Side-chain swaps in a minibinder against a thioesterase family protein

The binder covered a patch of β-strands and an adjoining glycine-rich loop on its target, a thioesterase family protein. The strands offered leucine, isoleucine, methionine and valine side chains among polar and charged neighbours, while the loop offered exposed backbone and a lysine.

Target sequence: MSAVPEVSMLQGLFSGFAAHLGLNLREYQQAQTVIAVTVQPHHLNQAGNLHGGVIASLADTAMGMSGTWHADPAQWRLALTLSLNINYMAAIPPATEVRAVARLRGGGAKIFMASCDLLDAQDRLLASAEGVFKRGRLRAAATEVVACP

Starting binder, a helical protein of 93 residues: SSKSANVSPAVQRRVEFAYRIKDNGLEGIDEDEINVIMMVVARYEYATGDPKFKELGDRYDEQDDDDEAIEYFSGEDGEEFMDDLEELLEEYQ

Predicted starting complex, target first:
């Protein structure tokens, strides 16, 4: 029996910055992670559109997870970002739902590369990204470290 | 020979940094420097599809943790790794 819970039960994987931004996990599976956010007033840049830093954070989070899935959730890992490239292609107004679709693209046991497309509800491409990541500590073990000041 | 590699200027600057790591000598190499080297390997593997980059990644993957990787890179094996990487990158200059 696969022990992987339904994605709706995995929102607790997001703490700290990801939780603060209101990121929602939509898919977490082998070689693919999908994370969404609905654009809120506190996400906006001074021009009134989704801040480029939030776009980067969404892509980074989705890509960093795309290489850490395992059929045994006890083996899920955190990832360290080594390189992140973002291409911004469209201004994103308030209330837009943005989906970051990240896919594992290559690598080995420790280092992996991923790509990410950021899409609106009509599957229009809003931004694209790619990055290199290093698998780190087991996620379960890292939870105790975060709890210690 | 001259092969095409579609890597950004930011990746090319990290190649220059990796060469400086090698030129300064590998004794005393740290985890952050190894991560730069391996980021270069990963980027070129993706951009080119050349299995020689994957083979370099496999050598790194044989090291169980960061301490083993540091020991690996700081000795004769690390010198060989960096020589092979430099030769391979020169094919794509």
């Amino acid at each position: 029996m696969s022990a992987v819970p339904e994605v709706s039960m995995l929102q607790g994987l997001f703490s700290g910055f990801a939780a603060h931004l209101g990121l929602n996990l939509r898919e977490y599976q082998q070689a693919q992670t999908v994370i969404a956010v609905t654009v809120q007033p506190h996400h906006l840049n001074q021009a009134g559109n989704l801040h480029g830093g939030v776009i980067a954070s969404l892509a980074d989070t989705a890509m960093g997870m795309s290489g850490t899935w395992h059929a045994d959730p006890a083996q899920w890992r955190l990832a360290l970002t080594l390189s992140l490239n973002i291409n911004y292609m469209a201004a994103i107004p308030p209330a837009t739902e943005v989906r970051a679709v990240a896919r594992l693209r290559g690598g080995g046991a420790k280092i992996f590369m991923a790509s990410c497309d950021l899409l609106d509800a009509q599957d229009r491409l809003l931004a694209s990204a790619e990055g290199v990541f290093k698998r780190g500590r087991l996620r379960a073990a890292a939870t105790e470290v975060v709890a210690c000041p | 020979s001259s092969k095409s590699a579609n890597v950004s200027p930011a990746v090319q600057r990290r190649v220059e940094f990796a060469y400086r790591i090698k030129d300064n000598g590998l004794e005393g190499i740290d985890e952050d420097e190894i991560n730069v080297i391996m980021m270069v390997v990963a980027r070129y593997e993706y951009a080119t599809g050349d299995p020689k980059f994957k083979e370099l990644g496999d050598r790194y993957d044989e090291q169980d943790d960061d301490d083993e990787a540091i020991e690996y890179f700081s000795g004769e094996d690390g010198e060989e790794f960096m020589d092979d990487l430099e030769e391979l990158l020169e094919e794509y200059q």

At the outset, helix 2 of the binder lay against the strands and helix 3 met the loop. All structures and outcomes here were computed, so they are plausible predictions that no measurement has confirmed. Every swap was made in the binder, and each trial was compared with the current lead, initially the starting design.

1. The first trial combined N35Q, A42L and E62D. N35 had touched target L82 and hydrogen-bonded to target K134, A42 had rested on target V132, and E62 had grazed target K110. Predicted binding was weaker. Q35 kept its predecessor's partners and D62 made no lasting contact, while L42 lay against target G107, I111 and F112. Leucine may have been too bulky where helix 2 approached the strands, though its effect was not isolated.

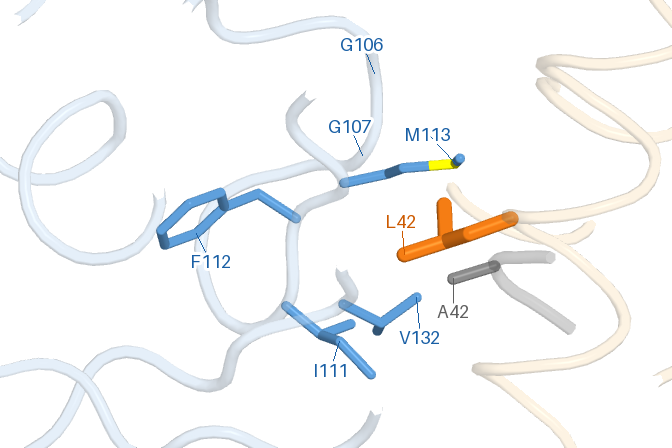
A42L beside target G106, G107, I111, F112, M113 and V132, with the old side chain gray, the new one orange and target residues blue. Dashes in these pictures mark polar contacts in a single prediction; the description keeps to bonds found in a majority of the models.

2. M38W, M39I and Y46F all altered helix 2. M38 had leaned on target I111, M39 on target L82, S83 and V132, and Y46 on target R105 and M113. Predicted affinity fell. The variant could not be placed reliably on the target, so no contacts explained the loss, but keeping these positions hydrophobic was apparently not enough.

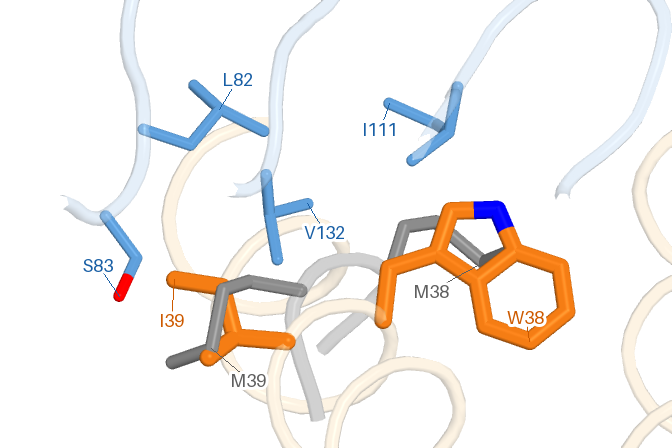
M39I and M38W with target L82, S83, I111 and V132.

3. Next came R43N, Q63Y and E90R. R43 had hydrogen-bonded to target S83, formed a salt bridge with target E130 and lain across target M113 and V132. The backbone of Q63 had bonded to target K110, and E90 had no regular partner. The set was predicted to be harmful. Y63 preserved the backbone bond and R90 stayed off the interface, but N43 scarcely reached target M113 and V132, and binder M39 and A42 lost some packing. Asparagine was probably too short here.

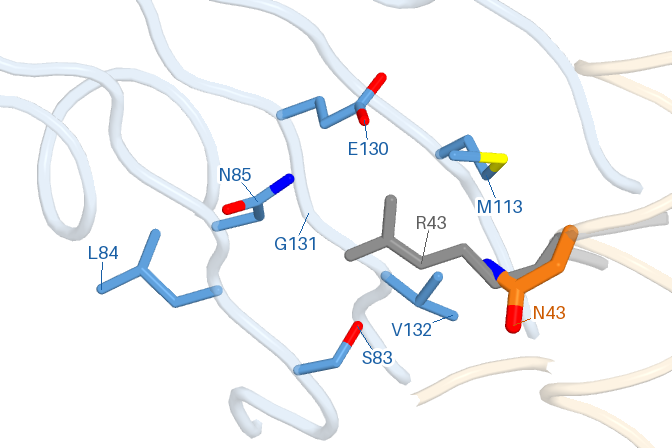
R43N facing target S83, M113, E130 and V132.

4. This trial introduced M39Q, A42V and G57Q. M39 had covered target L82, S83 and V132, A42 had met target V132, and G57, in helix 3, had made no consistent contact. Predicted binding was stronger, and the variant became the current lead. Q39 still touched target L82 and V132 and now hydrogen-bonded to target S83. V42 met target I111, while Q57 rested on target G107 and bonded to the backbone of target G108. Glutamine can pack with its stem and bond with its tip, which may have suited both sites, although no single swap could be credited.

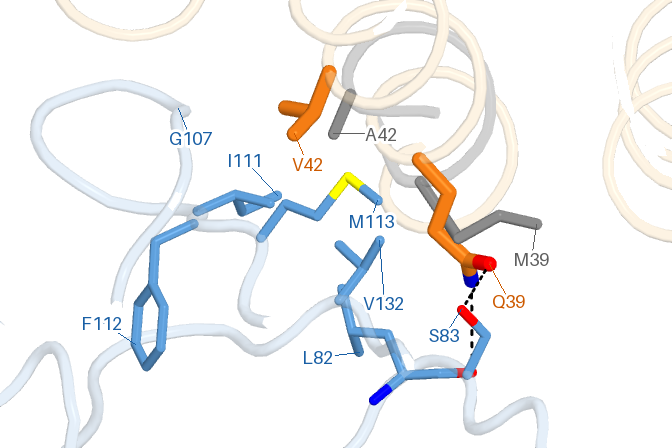
M39Q and A42V near target L82, S83, I111 and V132.

5. A10V, Y46E and Y60G were tried together. A10, in helix 1, had been off the interface, and Y46 had lain on target R105 and M113. Y60, in helix 3, had pressed against target K110 and I111, its backbone bonding to that lysine. The predicted loss was large, and no credible binding position emerged. Glycine removes all side-chain packing and tends to loosen a helix, while glutamate may have been a poor neighbour for the target's methionine.

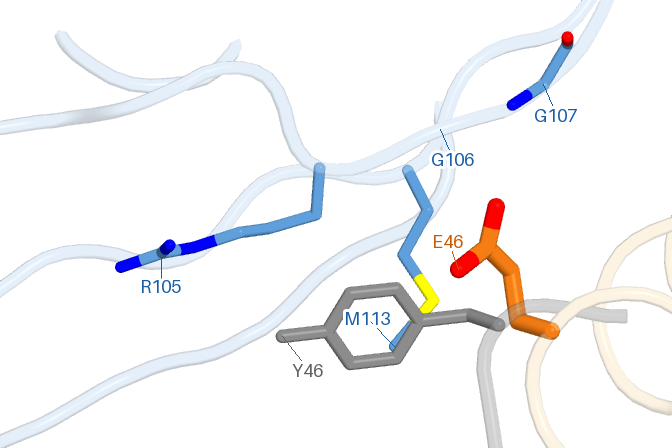
Y46E alongside target R105, G106, G107 and M113.

6. The swaps here were V42I, R43Q and Y60Q. V42 had touched target I111, R43 had engaged target S83, E130 and V132, and Y60 had covered target K110 and I111. Predicted affinity fell sharply. I42 spread across target G107, I111, F112, M113 and V132, Q43 touched only target V132, and Q60 retained just the backbone bond. Binder E31 gained a salt bridge to target K134, but binder N35 and Q39 lost their hydrogen bonds. Extra bulk at 42 may have displaced the helix, and the missing ring at 60 probably cost packing.

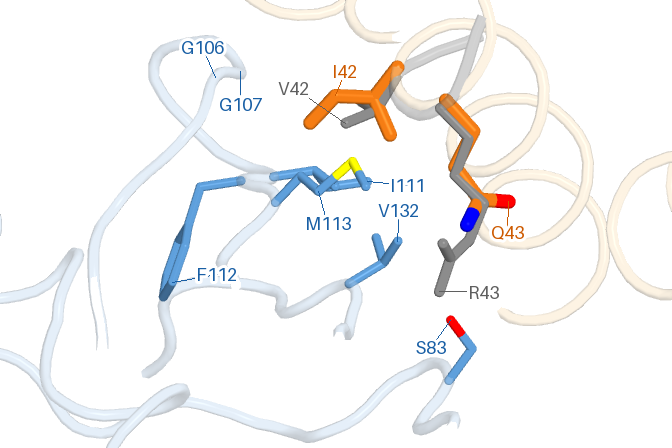
V42I and R43Q among target S83, G107, I111, F112, M113 and V132.

7. V42M, Y60M and D61L followed. V42 and Y60 had shared target I111, with Y60 also on target K110, and D61 had touched target A109 and bonded to its backbone. The combination was predicted to destabilize the complex greatly, and the binder's placement became uncertain. Leucine cannot make a side-chain hydrogen bond, and flexible methionines may have substituted poorly for a compact valine and a flat ring.

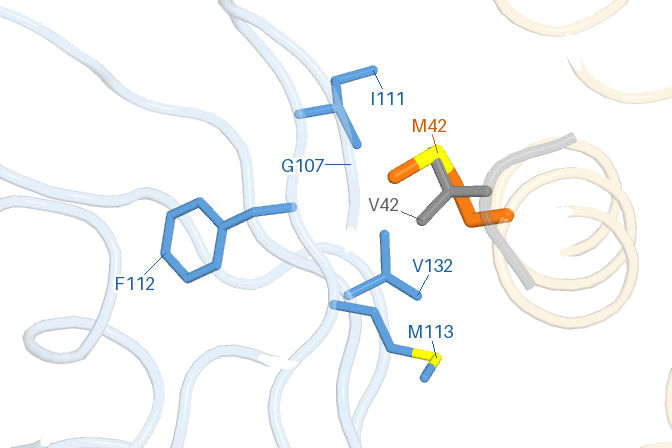
V42M next to target G107, I111, F112, M113 and V132.

8. This trial brought in M38I, Y46V and D61Y. M38 had contacted target I111, Y46 target R105 and M113, and D61 target A109. Predicted affinity rose, and all three swaps entered the current lead. I38 and V46 kept the same partners, while Y61 lay along target G108, A109 and K110 and bonded to the backbone of target G108 and I111. Binder E45 and K54 gained bonds to the backbone of target G107, and binder E31 paired with target K134, although binder Q39, V42 and Q57 gave up some packing. Shorter side chains on helix 2 may have let the binder settle against the loop.

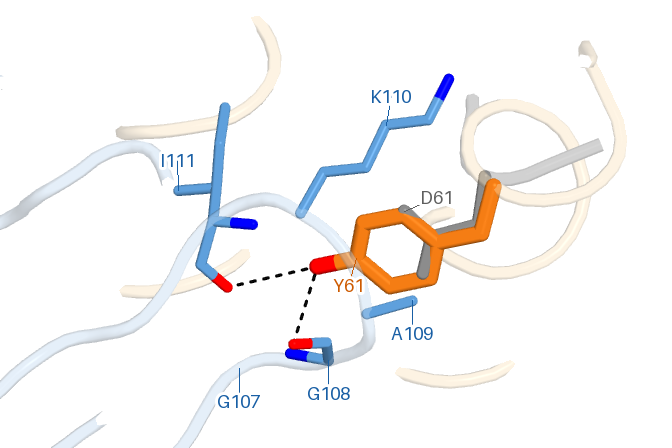
D61Y against target G107, G108, A109, K110 and I111.

9. R14Q, N35Y and Y60K came next. R14 had brushed target S83, N35 had touched target L82, and Y60 had lain on target K110 and I111. Both N35 and Y60 had also hydrogen-bonded to target K134. Predicted binding was much weaker, with no dependable model of the complex. A lysine at 60 would plausibly be repelled by the target's lysines, and tyrosine may have crowded position 35.

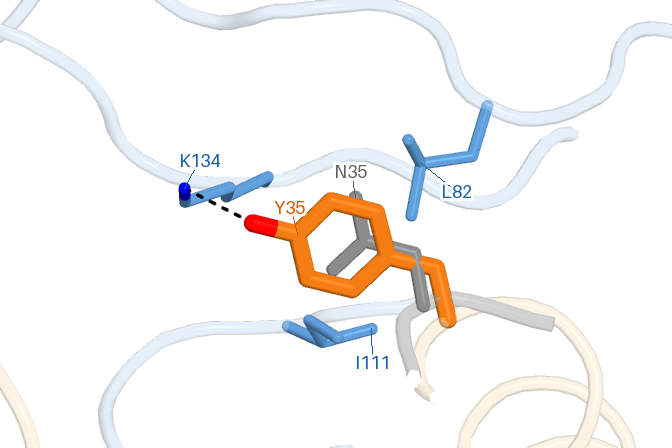
N35Y with target L82, I111 and K134.

10. E45R, Y60F and Y61F each changed a hydrogen-bonding residue. E45 had bonded to the backbone of target G107, Y60 to target K134, and Y61 to the backbone of target G108 and I111. The trial was predicted to be very harmful and yielded no trustworthy contacts. Phenylalanine keeps the ring but lacks the hydroxyl, so lost bonds may have mattered, as may the charge reversal at 45 near a basic surface.

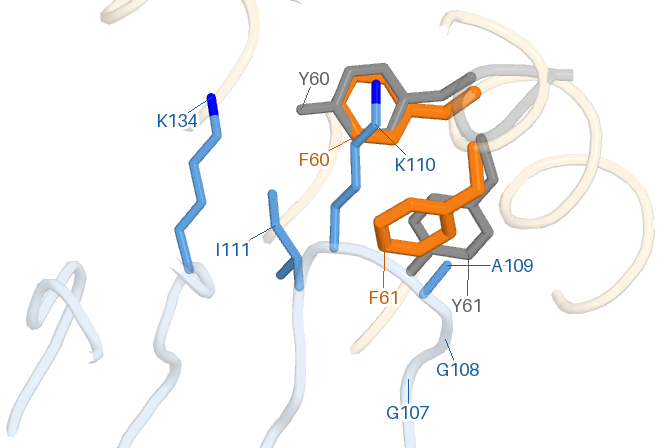
Y61F and Y60F, overlaid on the earlier design's pose, with target G107 through I111 and K134.

11. E45Q was combined with Q63E and D64E, both in the binder's loop after helix 3. E45 had bonded to target G107, the backbone of Q63 had bonded to target K110, and D64 had skimmed that lysine. The result was a predicted loss. Q45 hardly reached target G107, and the backbone bond to target K110 passed from position 63 to E64. Binder R14 and D66 picked up polar contacts, but binder K54 lost its bond and Y60 its packing, suggesting a poorer seat on the target's loop.

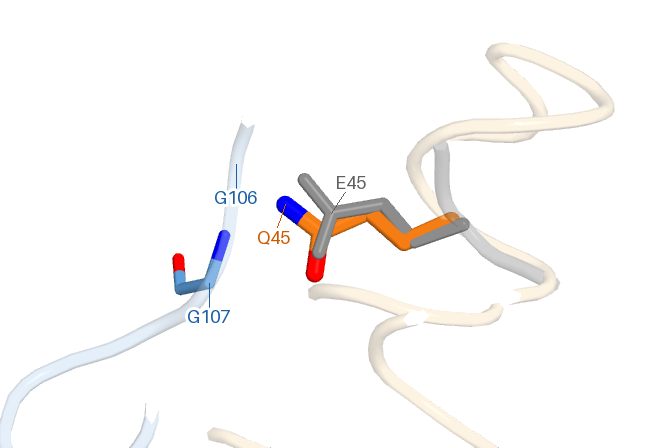
E45Q beside target G106 and G107.

12. E31D, Y61W and D66E each stayed within a chemical class. E31 and D66 had both formed salt bridges with target K134, and Y61 had lain along the target's loop. Predicted affinity dropped steeply, and the binding geometry was unresolved. The acids kept their charge but changed their reach, which may have spoiled the salt bridges, or tryptophan may have fitted the loop badly.

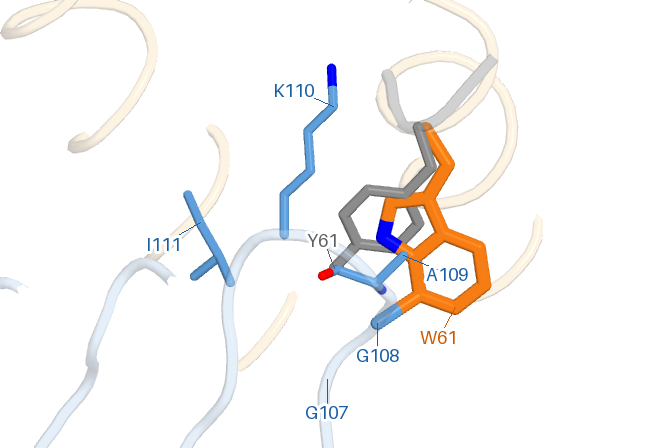
Y61W near target G107, G108, A109, K110 and I111.

13. E31D was then paired with Q57L. E31 had been salt-bridged to target K134, while Q57 had only lightly touched target G107 and G108. The pair was predicted to destabilize the complex severely, leaving no clear arrangement to inspect. Aspartate may have been too short for the lysine, consistent with the previous trial, but leucine beside exposed polar backbone could also have been responsible.

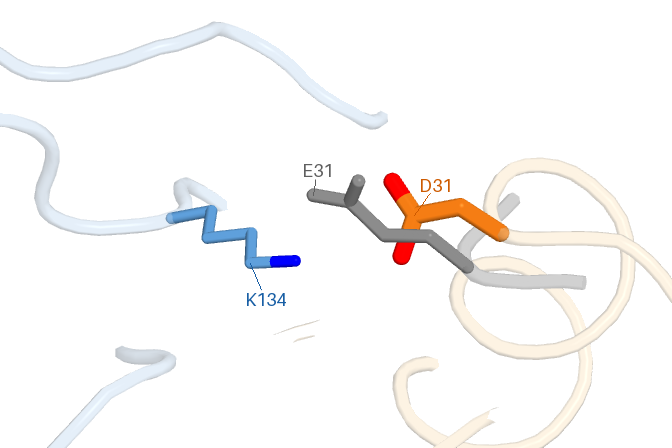
E31D and target K134.

14. This trial made R43Q and Y61D. R43 had bonded to target S83, paired with target E130 and crossed target M113 and V132, while Y61 had engaged target G108 through I111. There was a predicted gain, and the variant took over as the current lead. Q43 kept the packing on target M113 and V132, and D61 touched target G108 and A109, bonding to the latter's backbone. Binder Q39 regained target L82 and binder Q57 engaged target G107 and G108, although binder K54 and Y60 lost bonds to target G107 and K134, respectively. The smaller residues may have let their neighbours fit better. Since R43Q also featured in trial 6, that predicted loss more likely came from its companions or its context.

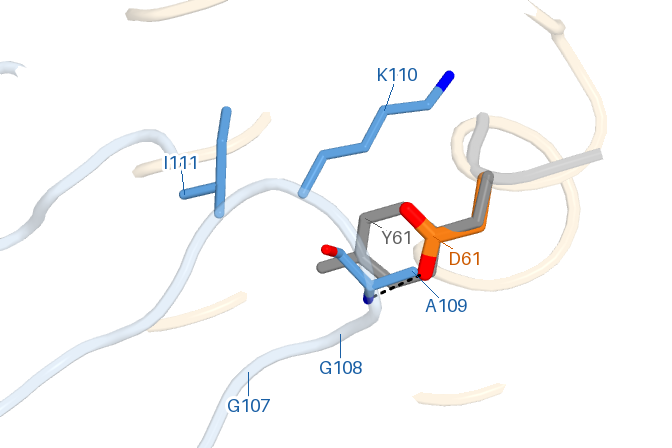
Y61D with target G107, G108, A109, K110 and I111.

15. Q39Y, Y60M and D66Y were made together. Q39 had touched target L82 and V132 and bonded to target S83, Y60 had rested on target K110 and I111, and D66, in helix 4, had paired with target K134. Predicted binding was far weaker, and the binder found no convincing position. Crowding at 39, the missing ring at 60 and the lost charge at 66 were all plausible causes.

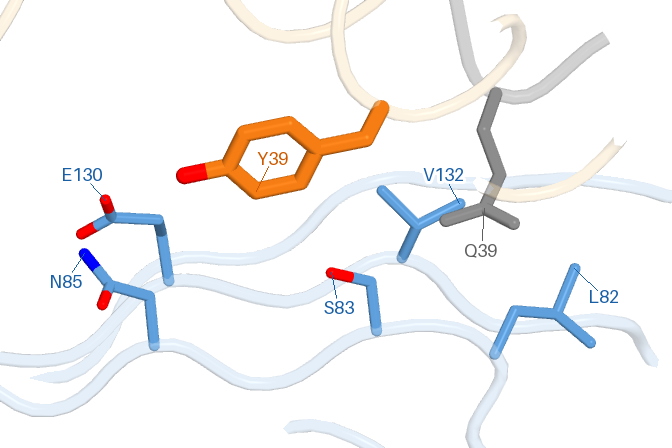
Q39Y facing target L82, S83, N85, E130 and V132.

16. Another trial joined Q43Y, E45R and Y60Q. Q43 had lain on target M113 and V132, E45 had bonded to target G107, and Y60 had covered target K110 and I111. A large predicted loss followed, without a reliable structure to explain it. E45R and Y60Q had each appeared in an earlier large predicted loss, which cast suspicion on both without clearing Q43Y.

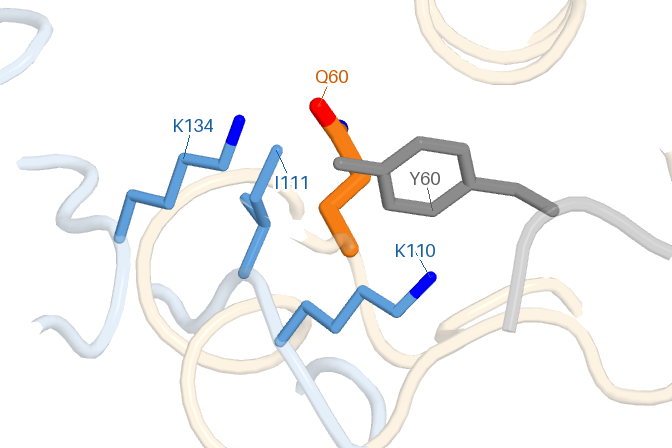
Y60Q, superimposed on the earlier design's pose, with target K110, I111 and K134.

17. Q39I and V46Y both changed helix 2. Q39 had bonded to target S83 while touching target L82 and V132, and V46 had sat against target R105, G106 and M113. Predicted affinity fell a long way. I39 kept the hydrophobic contacts but lacked the hydrogen bond, and Y46 touched target R105 and M113. Binder E45 lost its bond to target G107, although binder R14 bonded to target S83 and binder D61 to target K110. The missing amide and a ring that shifted the helix at the loop may both have contributed.

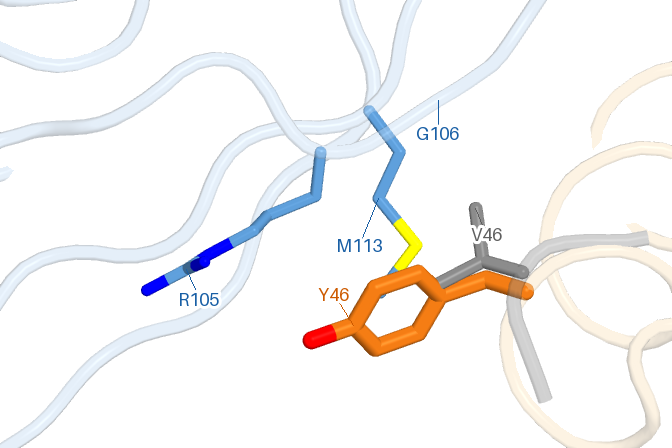
V46Y beside target R105, G106 and M113.

The best design was that of trial 14, with predicted binding much stronger than at the start. It carried M38I, M39Q, A42V, R43Q, Y46V and G57Q, and position 61 had returned to aspartate.

Final sequence: SSKSANVSPAVQRRVEFAYRIKDNGLEGIDEDEINVIIQVVVQYEVATGDPKFKELQDRYDEQDDDDEAIEYFSGEDGEEFMDDLEELLEEYQ

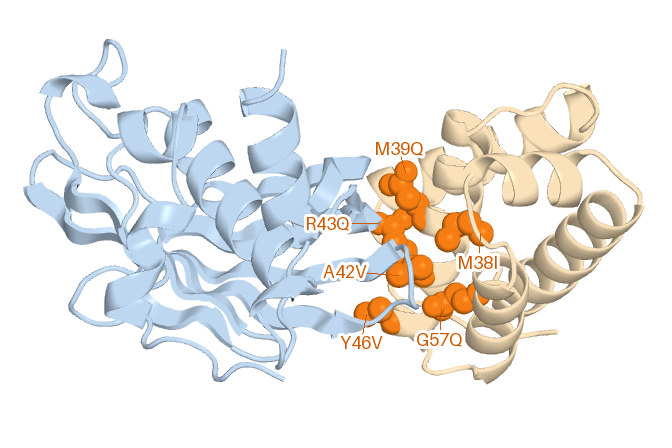
The whole final complex, with the target pale blue, the binder pale orange and side chains that differ from the start as orange spheres.

Because swaps always came in groups, the preferences at individual positions remained inferences. Over the strands, the predictions favored compact hydrophobic side chains on helix 2: I38 on target I111, and V42 and V46 around target M113. Beside them they favored glutamines, Q39 to combine packing with a bond to target S83, and Q43 to reach target M113 and V132. At the loop they favored polar groups able to bond to the backbone of target G107, G108 and A109, supplied by E45, Q57 and D61, though tyrosine also served at 61. Y60 covered target K110 and I111, while E31, N35 and D66 surrounded target K134 with acids and an amide.

The predictions argued against replacing binder Y60, since every trial that did so brought a large predicted loss. They also disfavored designs with anything larger than valine at 42, a shortened acid at 31, larger residues at 35, isoleucine or tyrosine at 39, no acid at 45, or a ring restored at 46.